# A helical minibinder against the strand face of CopC

The target was copper resistance protein CopC from Hyphomicrobiales: MLRVFSVMVGASLLVSTALAHSSKEGTMPEDGAVLEVAPAEISILFDEAATLTRVALTHSHGDVSDETRLDAPRDATDAATLEAPDLGPGTYTVDWRALSSDGHPVNGSFSYTVTGD

The starting binder was an 88-residue miniprotein: QPLSERPLTEYEKKVFIVEAYYAAKEAPEVHGEFLEEVKDPELRSILADELSKERLRENGLEEYVNIPLEMRIRARRFKEEFDRRFNQ

The site lay mostly on CopC's strands, at Thr51 to Arg54, Arg97 to Leu99 and Pro105 to Asn107, with Arg74 on a loop. The binder's first helix lay across it, from Tyr11 near the target's Thr51 to Tyr22 and Glu26 near the target's Arg97. Every structure and outcome here was computed, and nothing was measured at the bench.

## The first helix and the scaffold behind it

The first design combined Phe16Ile and Pro28Leu in the binder's first helix, where neither residue had steady contact with CopC. It scored above the starting binder and became the running best. The pose was different, yet neither new side chain held a contact. Replacing proline may have steadied the helix, but the two mutations were not separated.

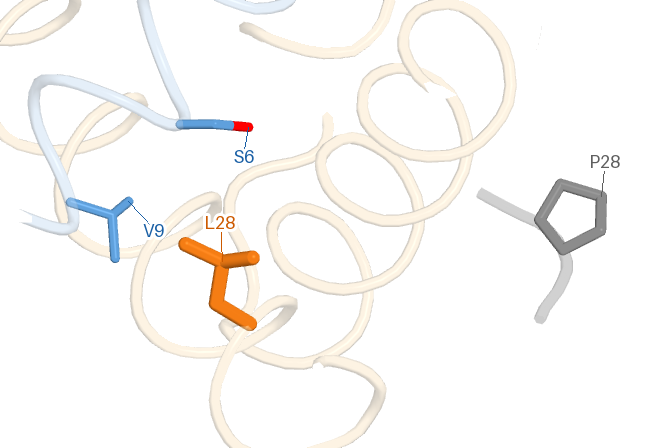
Pro28Leu near the target's Ser6 and Val9, with the old binder laid onto the new pose, the old side chain gray, the new one orange and target residues blue. These views use one predicted model apiece and draw its polar contacts as dashes; the description keeps to bonds found in a majority of the models.

Arg76Val replaced a fourth-helix residue that had no lasting hold on the target. The design scored level with the running best and was set aside. Valine made no contact either, although the pose changed.

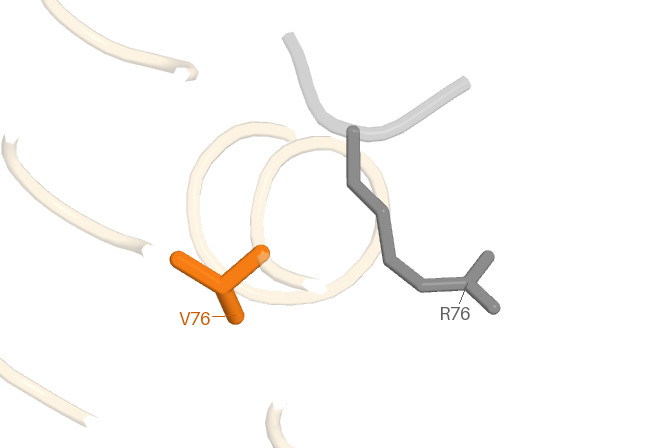
Arg76Val, with the old binder laid onto the new pose and no target residue close enough to draw.

Next came Tyr22Phe with Arg74Met. The binder's Tyr22 had packed against CopC's Arg97, Pro105 and Asn107 and hydrogen-bonded to the Asn107 backbone, while the binder's own Arg74 had no steady contact. The pair scored above the running best and was carried forward. In a shifted pose, Phe22 lay against the target's Arg97, Val106 and Asn107, and Met74 stayed off the interface. The ring apparently sufficed without its hydroxyl, though either mutation could have supplied the gain.

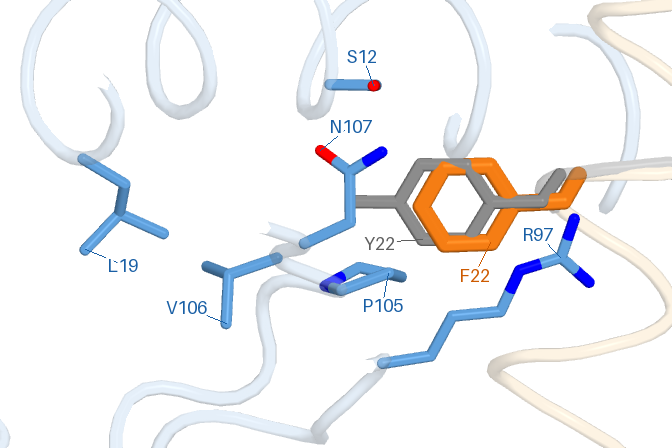
Tyr22Phe among target residues including Arg97, Pro105, Val106 and Asn107.

## The faces of Leu99, Pro105 and Arg97

Lys14Leu and Tyr21Leu changed two contacting residues together. The binder's Lys14 had hydrogen-bonded to CopC's Thr51 and lain along Thr51 and Leu99, and its Tyr21 had rested on the target's Pro105. This design scored far below the running best, with no reliable placement on the target. Leucine has neither lysine's reach nor a flat ring to set against proline, and either loss may have mattered.

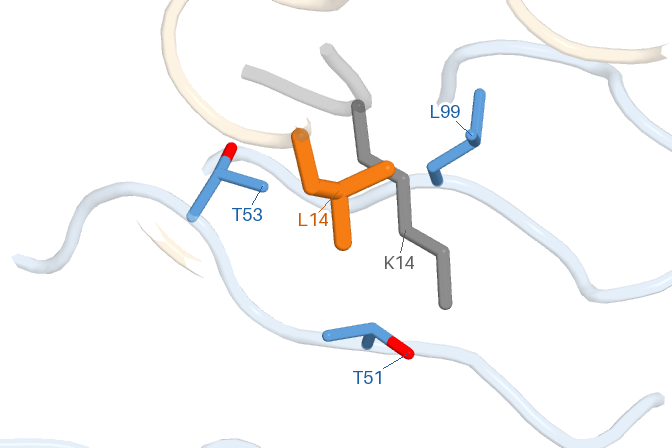
Lys14Leu beside the target's Thr51, Thr53 and Leu99.

Ile17Val was paired with Phe22Asp. The binder's Ile17 had packed against CopC's Leu99, and its Phe22 against Arg97, Val106 and Asn107. The result scored below the running best and was dropped. Val17 only grazed Leu99. Asp22 formed a salt bridge with Arg97 but gave up the other packing, and the binder's Glu26 lost its own bridge to that arginine. A new charge pair seemed poor compensation for the lost nonpolar surface.

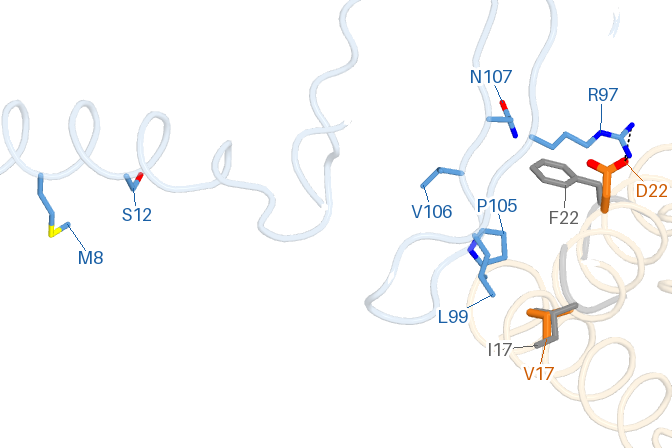
Phe22Asp and Ile17Val with target residues including Arg97, Leu99, Pro105, Val106 and Asn107.

In the binder's second helix, Ser45Gly removed a side chain with no steady target contact. The design scored about even with the running best and was not kept. Gly45 made no contact, and a new hydrogen bond from the binder's Arg77 to the backbone of CopC's Gly103 brought no evident benefit.

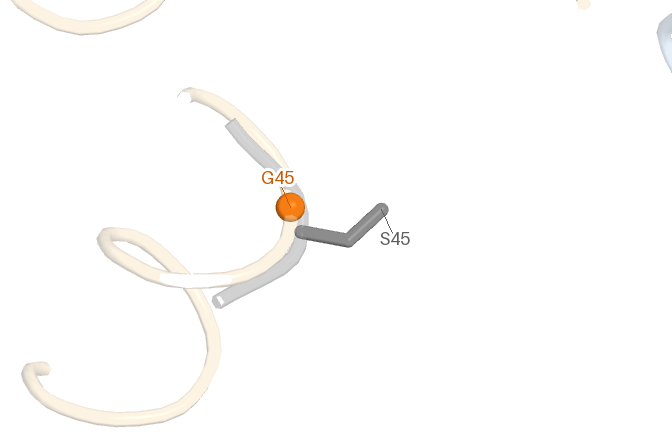
Ser45Gly, with the old binder laid onto the new pose and no target residue within drawing range.

Tyr21Phe took the hydroxyl off the binder ring that rested on CopC's Pro105. It scored alongside the running best, which stayed in place. Phe21 still packed on the proline, suggesting that the ring was the useful part.

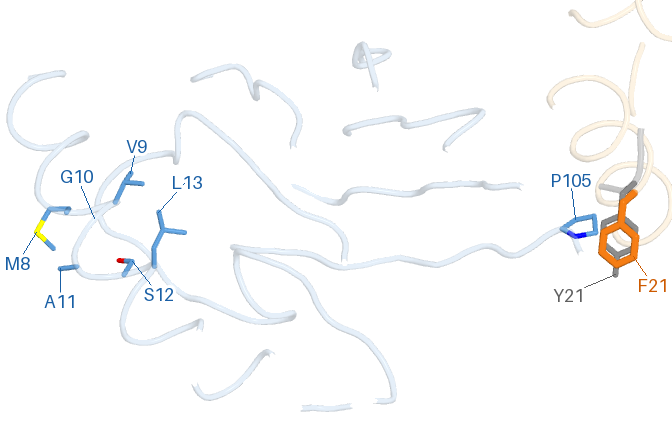
Tyr21Phe with the target's Pro105 and the stretch from Met8 to Leu13.

## The rim of the interface

Ala27Asp and Asp49Glu altered the binder's first and second helices, at positions without steady target contacts. Together they scored below the running best and were discarded. Neither new residue engaged CopC, but the pose shifted and the binder's Glu26 lost its salt bridge to the target's Arg97. Aspartate is a poorer helix former than alanine, but the contacts alone did not establish a cause.

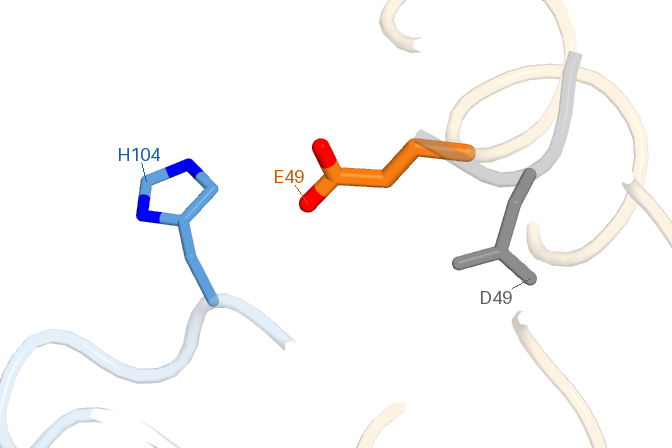
Asp49Glu near the target's His104, with the old binder laid onto the new pose.

The binder's Arg85, in the fourth helix, had hydrogen-bonded to CopC's His104. Arg85His scored on a par with the running best and was not adopted. His85 held no contact, so that outlying bond appeared dispensable.

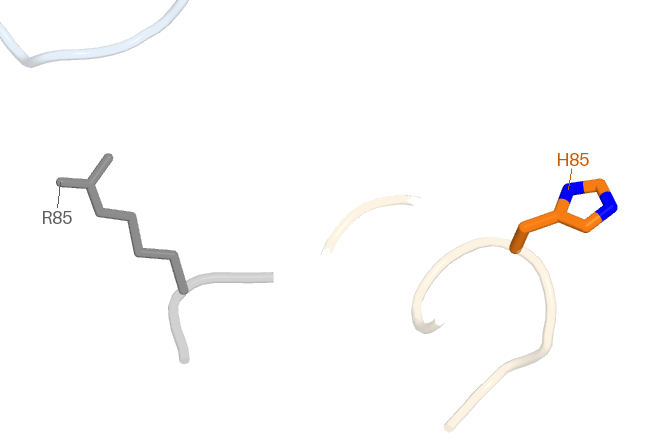
Arg85His, with the old binder laid onto the new pose and no target residue near enough to show.

Leu28Trp came with Asn59Gln. The binder's Leu28 had no steady contact, and its Asn59 had only brushed CopC's Arg69. The design scored level with the running best and went no further. Trp28 skimmed the target's Val9, and the longer Gln59 reached a hydrogen bond with the target's Arg54. An exposed bond of this kind competes with water, which may explain the lack of gain.

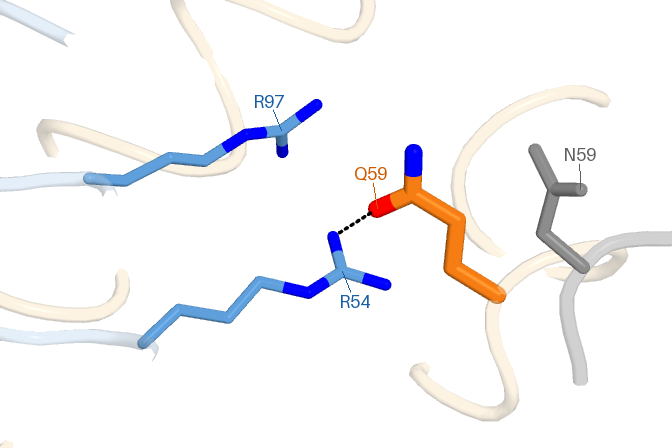
Asn59Gln with the target's Arg54 and Arg97.

## The middle of the contact helix

Val18Tyr was combined with Glu26Gly. The binder's Val18 had nestled among CopC's Thr53, Arg97, Leu99 and Pro105, and its Glu26 had formed a salt bridge with Arg97. The design scored far below the running best, and no convincing complex emerged. Tyrosine was probably too large for the space valine filled, though glycine also removed a charge and could have loosened the helix.

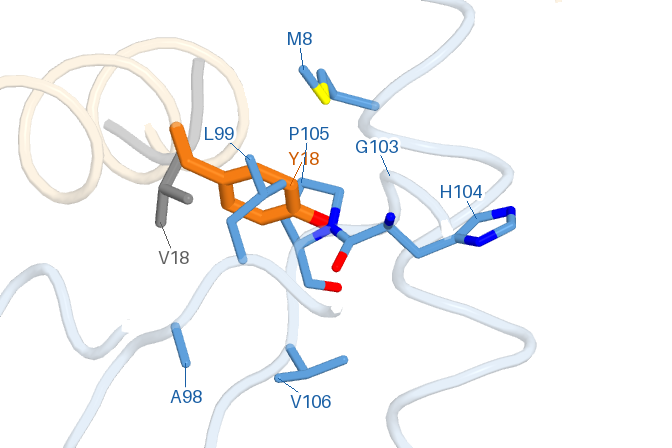
Val18Tyr laid onto the earlier design's pose, with target residues including Ala98, Leu99, Pro105 and Val106.

Glu19Arg and Glu80Lys reversed two binder charges. Glu19 had been salt-bridged to CopC's Arg97, whereas Glu80 had no steady contact. This pair scored far below the running best, leaving the pose uncertain. Setting one arginine against another was the likeliest problem, although Glu80Lys was not tested alone.

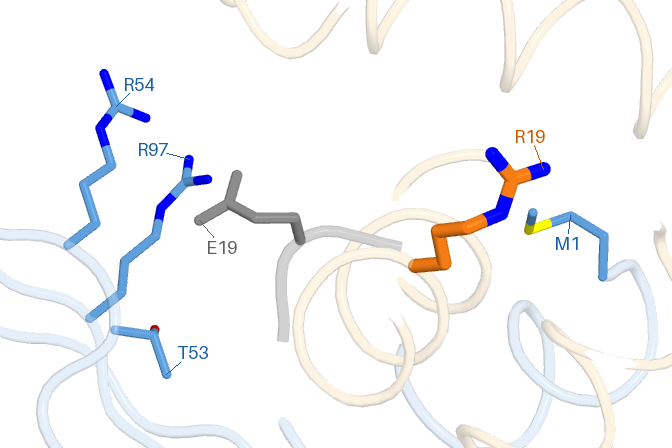
Glu19Arg laid onto the earlier design's pose, with target residues including Thr53, Arg54 and Arg97.

Lys14Arg, paired with Ala24Ile, changed the binder lysine that bonded to CopC's Thr51 and packed on Thr51 and Leu99. Ala24 had no steady contact. The design scored about the same as the running best and was left behind. Arg14 kept the packing without the hydrogen bond, and Ile24 made no contact. A long, basic side chain seemed to matter more than that particular bond.

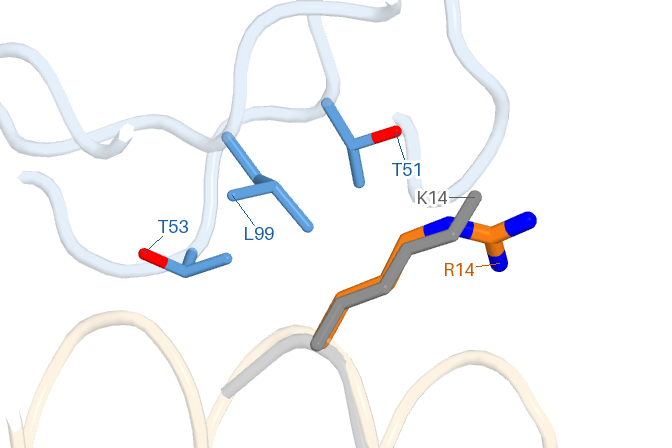
Lys14Arg beside the target's Thr51, Thr53 and Leu99, with the old binder laid onto the new pose.

## The fourth helix and the Leu52 edge

Glu70Phe replaced an acidic residue in the binder's fourth helix that had no steady contact with CopC. It scored far above the running best and took its place. Phe70 held no target contact either. In the shifted pose, the binder's Tyr11 regained a hydrogen bond to the backbone of the target's Leu52, present in the starting design, while the binder's Glu26 lost its bridge to Arg97. These changes did not readily explain so large a gain. Better packing within the binder was one possibility.

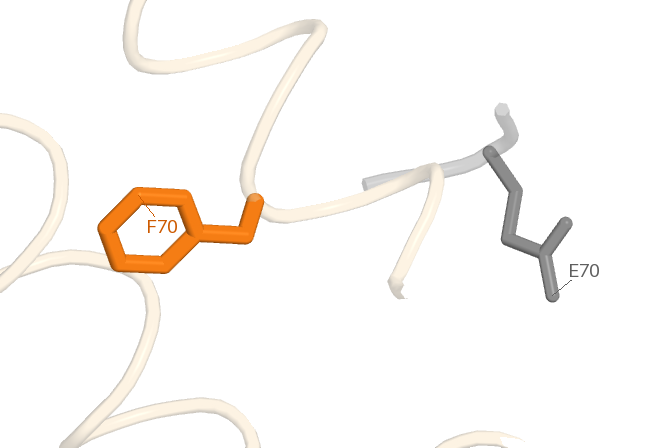
Glu70Phe, with the old binder laid onto the new pose and no target residue close enough to appear.

Tyr11Phe removed the hydroxyl from the binder residue that bonded to CopC's Leu52 backbone and packed against its Thr51 and Arg74. The design scored even with the running best, so tyrosine stayed. Phe11 lost the bond but packed on the target's Thr51, Thr53 and Arg74, and the binder's Phe22 picked up Pro105. Either the added packing compensated or the bond had contributed little.

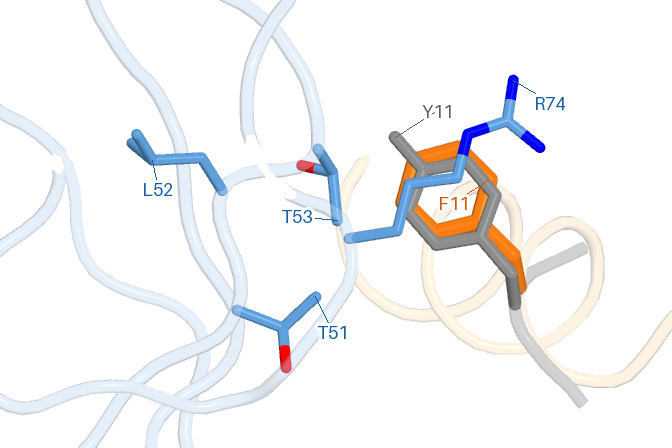
Tyr11Phe with the target's Thr51, Leu52, Thr53 and Arg74.

## Around Thr53 and Pro105

Val18Ile enlarged the binder residue seated among CopC's Thr53, Arg97, Leu99 and Pro105, while Tyr21Gln removed the ring lying on Pro105. The combination scored far below the running best and gave no dependable pose. Even one extra carbon may have crowded position 18, but losing the aromatic ring could equally have been responsible.

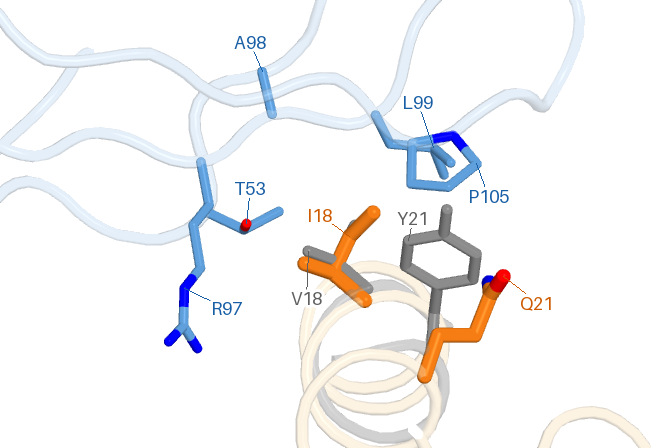
Val18Ile and Tyr21Gln with the target's Thr53, Arg97, Ala98, Leu99 and Pro105.

Arg55Phe changed a second-helix residue with no steady target contact. It scored level with the running best and was not retained. Phe55 stayed off the interface, and the binder's Glu26 recovered its bridge to CopC's Arg97 without benefit, another sign that this bridge was optional.

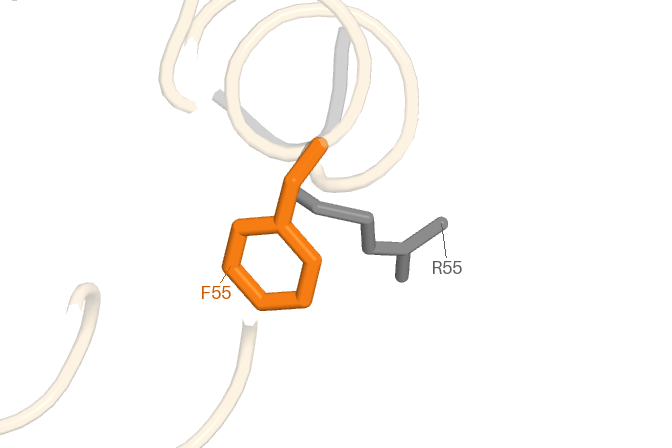
Arg55Phe, with no target residue close enough to draw.

Ile17Val and Tyr21Phe then appeared together, at the binder positions packing on CopC's Leu99 and Pro105 respectively. The design scored about even with the running best, which stood. Val17 lightly touched both target residues, and Phe21 kept its place on the proline. This tolerance suggested that Phe22Asp had been the costlier partner of Ile17Val earlier.

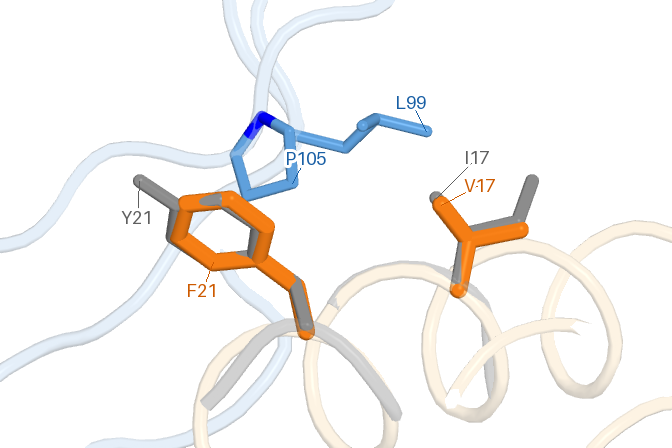
Ile17Val and Tyr21Phe with the target's Leu99 and Pro105.

Lys14Leu was paired with Val18Glu. The binder's Lys14 had engaged CopC's Thr51 and Leu99, and its Val18 had filled the space among Thr53, Arg97, Leu99 and Pro105. The design scored far below the running best and could not be placed with confidence. Burying a carboxylate against leucine and proline was probably costly even with Arg97 nearby, though losing the lysine may have contributed.

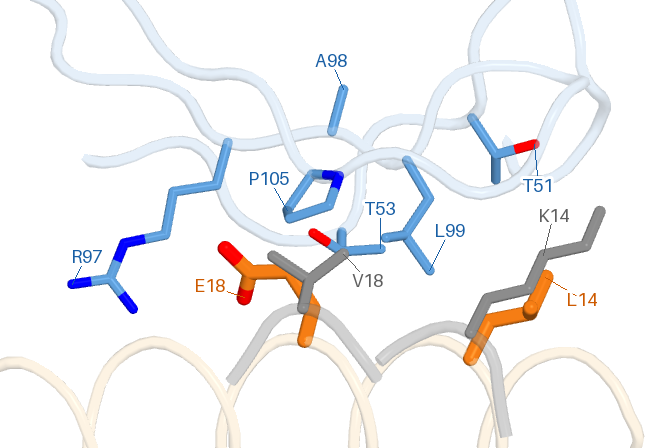
Val18Glu and Lys14Leu with the target's Thr51, Thr53, Arg97, Ala98, Leu99 and Pro105.

## The whole interface

The best design overall carried Phe16Ile, Tyr22Phe, Pro28Leu, Glu70Phe and Arg74Met: QPLSERPLTEYEKKVIIVEAYFAAKEALEVHGEFLEEVKDPELRSILADELSKERLRENGLEEYVNIPLFMRIMARRFKEEFDRRFNQ

It scored far above the starting binder, and its interface was predicted with confidence.

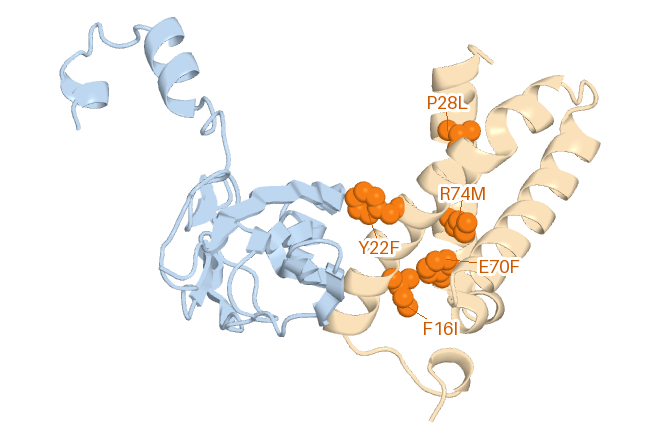
The whole final complex, with the target pale blue, the binder pale orange and side chains that differ from the start as orange spheres.

The predictions favored a single helix laid across CopC's strands, with the interface carried by binder positions 11, 14, 15, 17, 18, 19, 21 and 22. At its centre they favored a small nonpolar Val18 among the target's Thr53, Arg97, Leu99 and Pro105. Around it, the binder's Val15 covered Thr53, and isoleucine or valine at 17 lay beside Leu99. Position 14 suited lysine or arginine along the target's Thr51 and Leu99, and an acidic Glu19 matched the target's Arg97.

Aromatic rings were favored at binder position 11 against CopC's Thr51 and Arg74, at 21 against Pro105, and at 22 against Arg97 and Asn107, and none seemed to need a hydroxyl. Extra polar contacts at the rim brought no predicted gain, whereas Phe70, away from the interface, brought a large one.

The predictions argued against a larger or charged residue at binder position 18, a positive charge at 19, leucine at 14, and loss of the rings at 21 or 22. Each of those warnings came from paired mutations, so the blame on any single position remained an inference.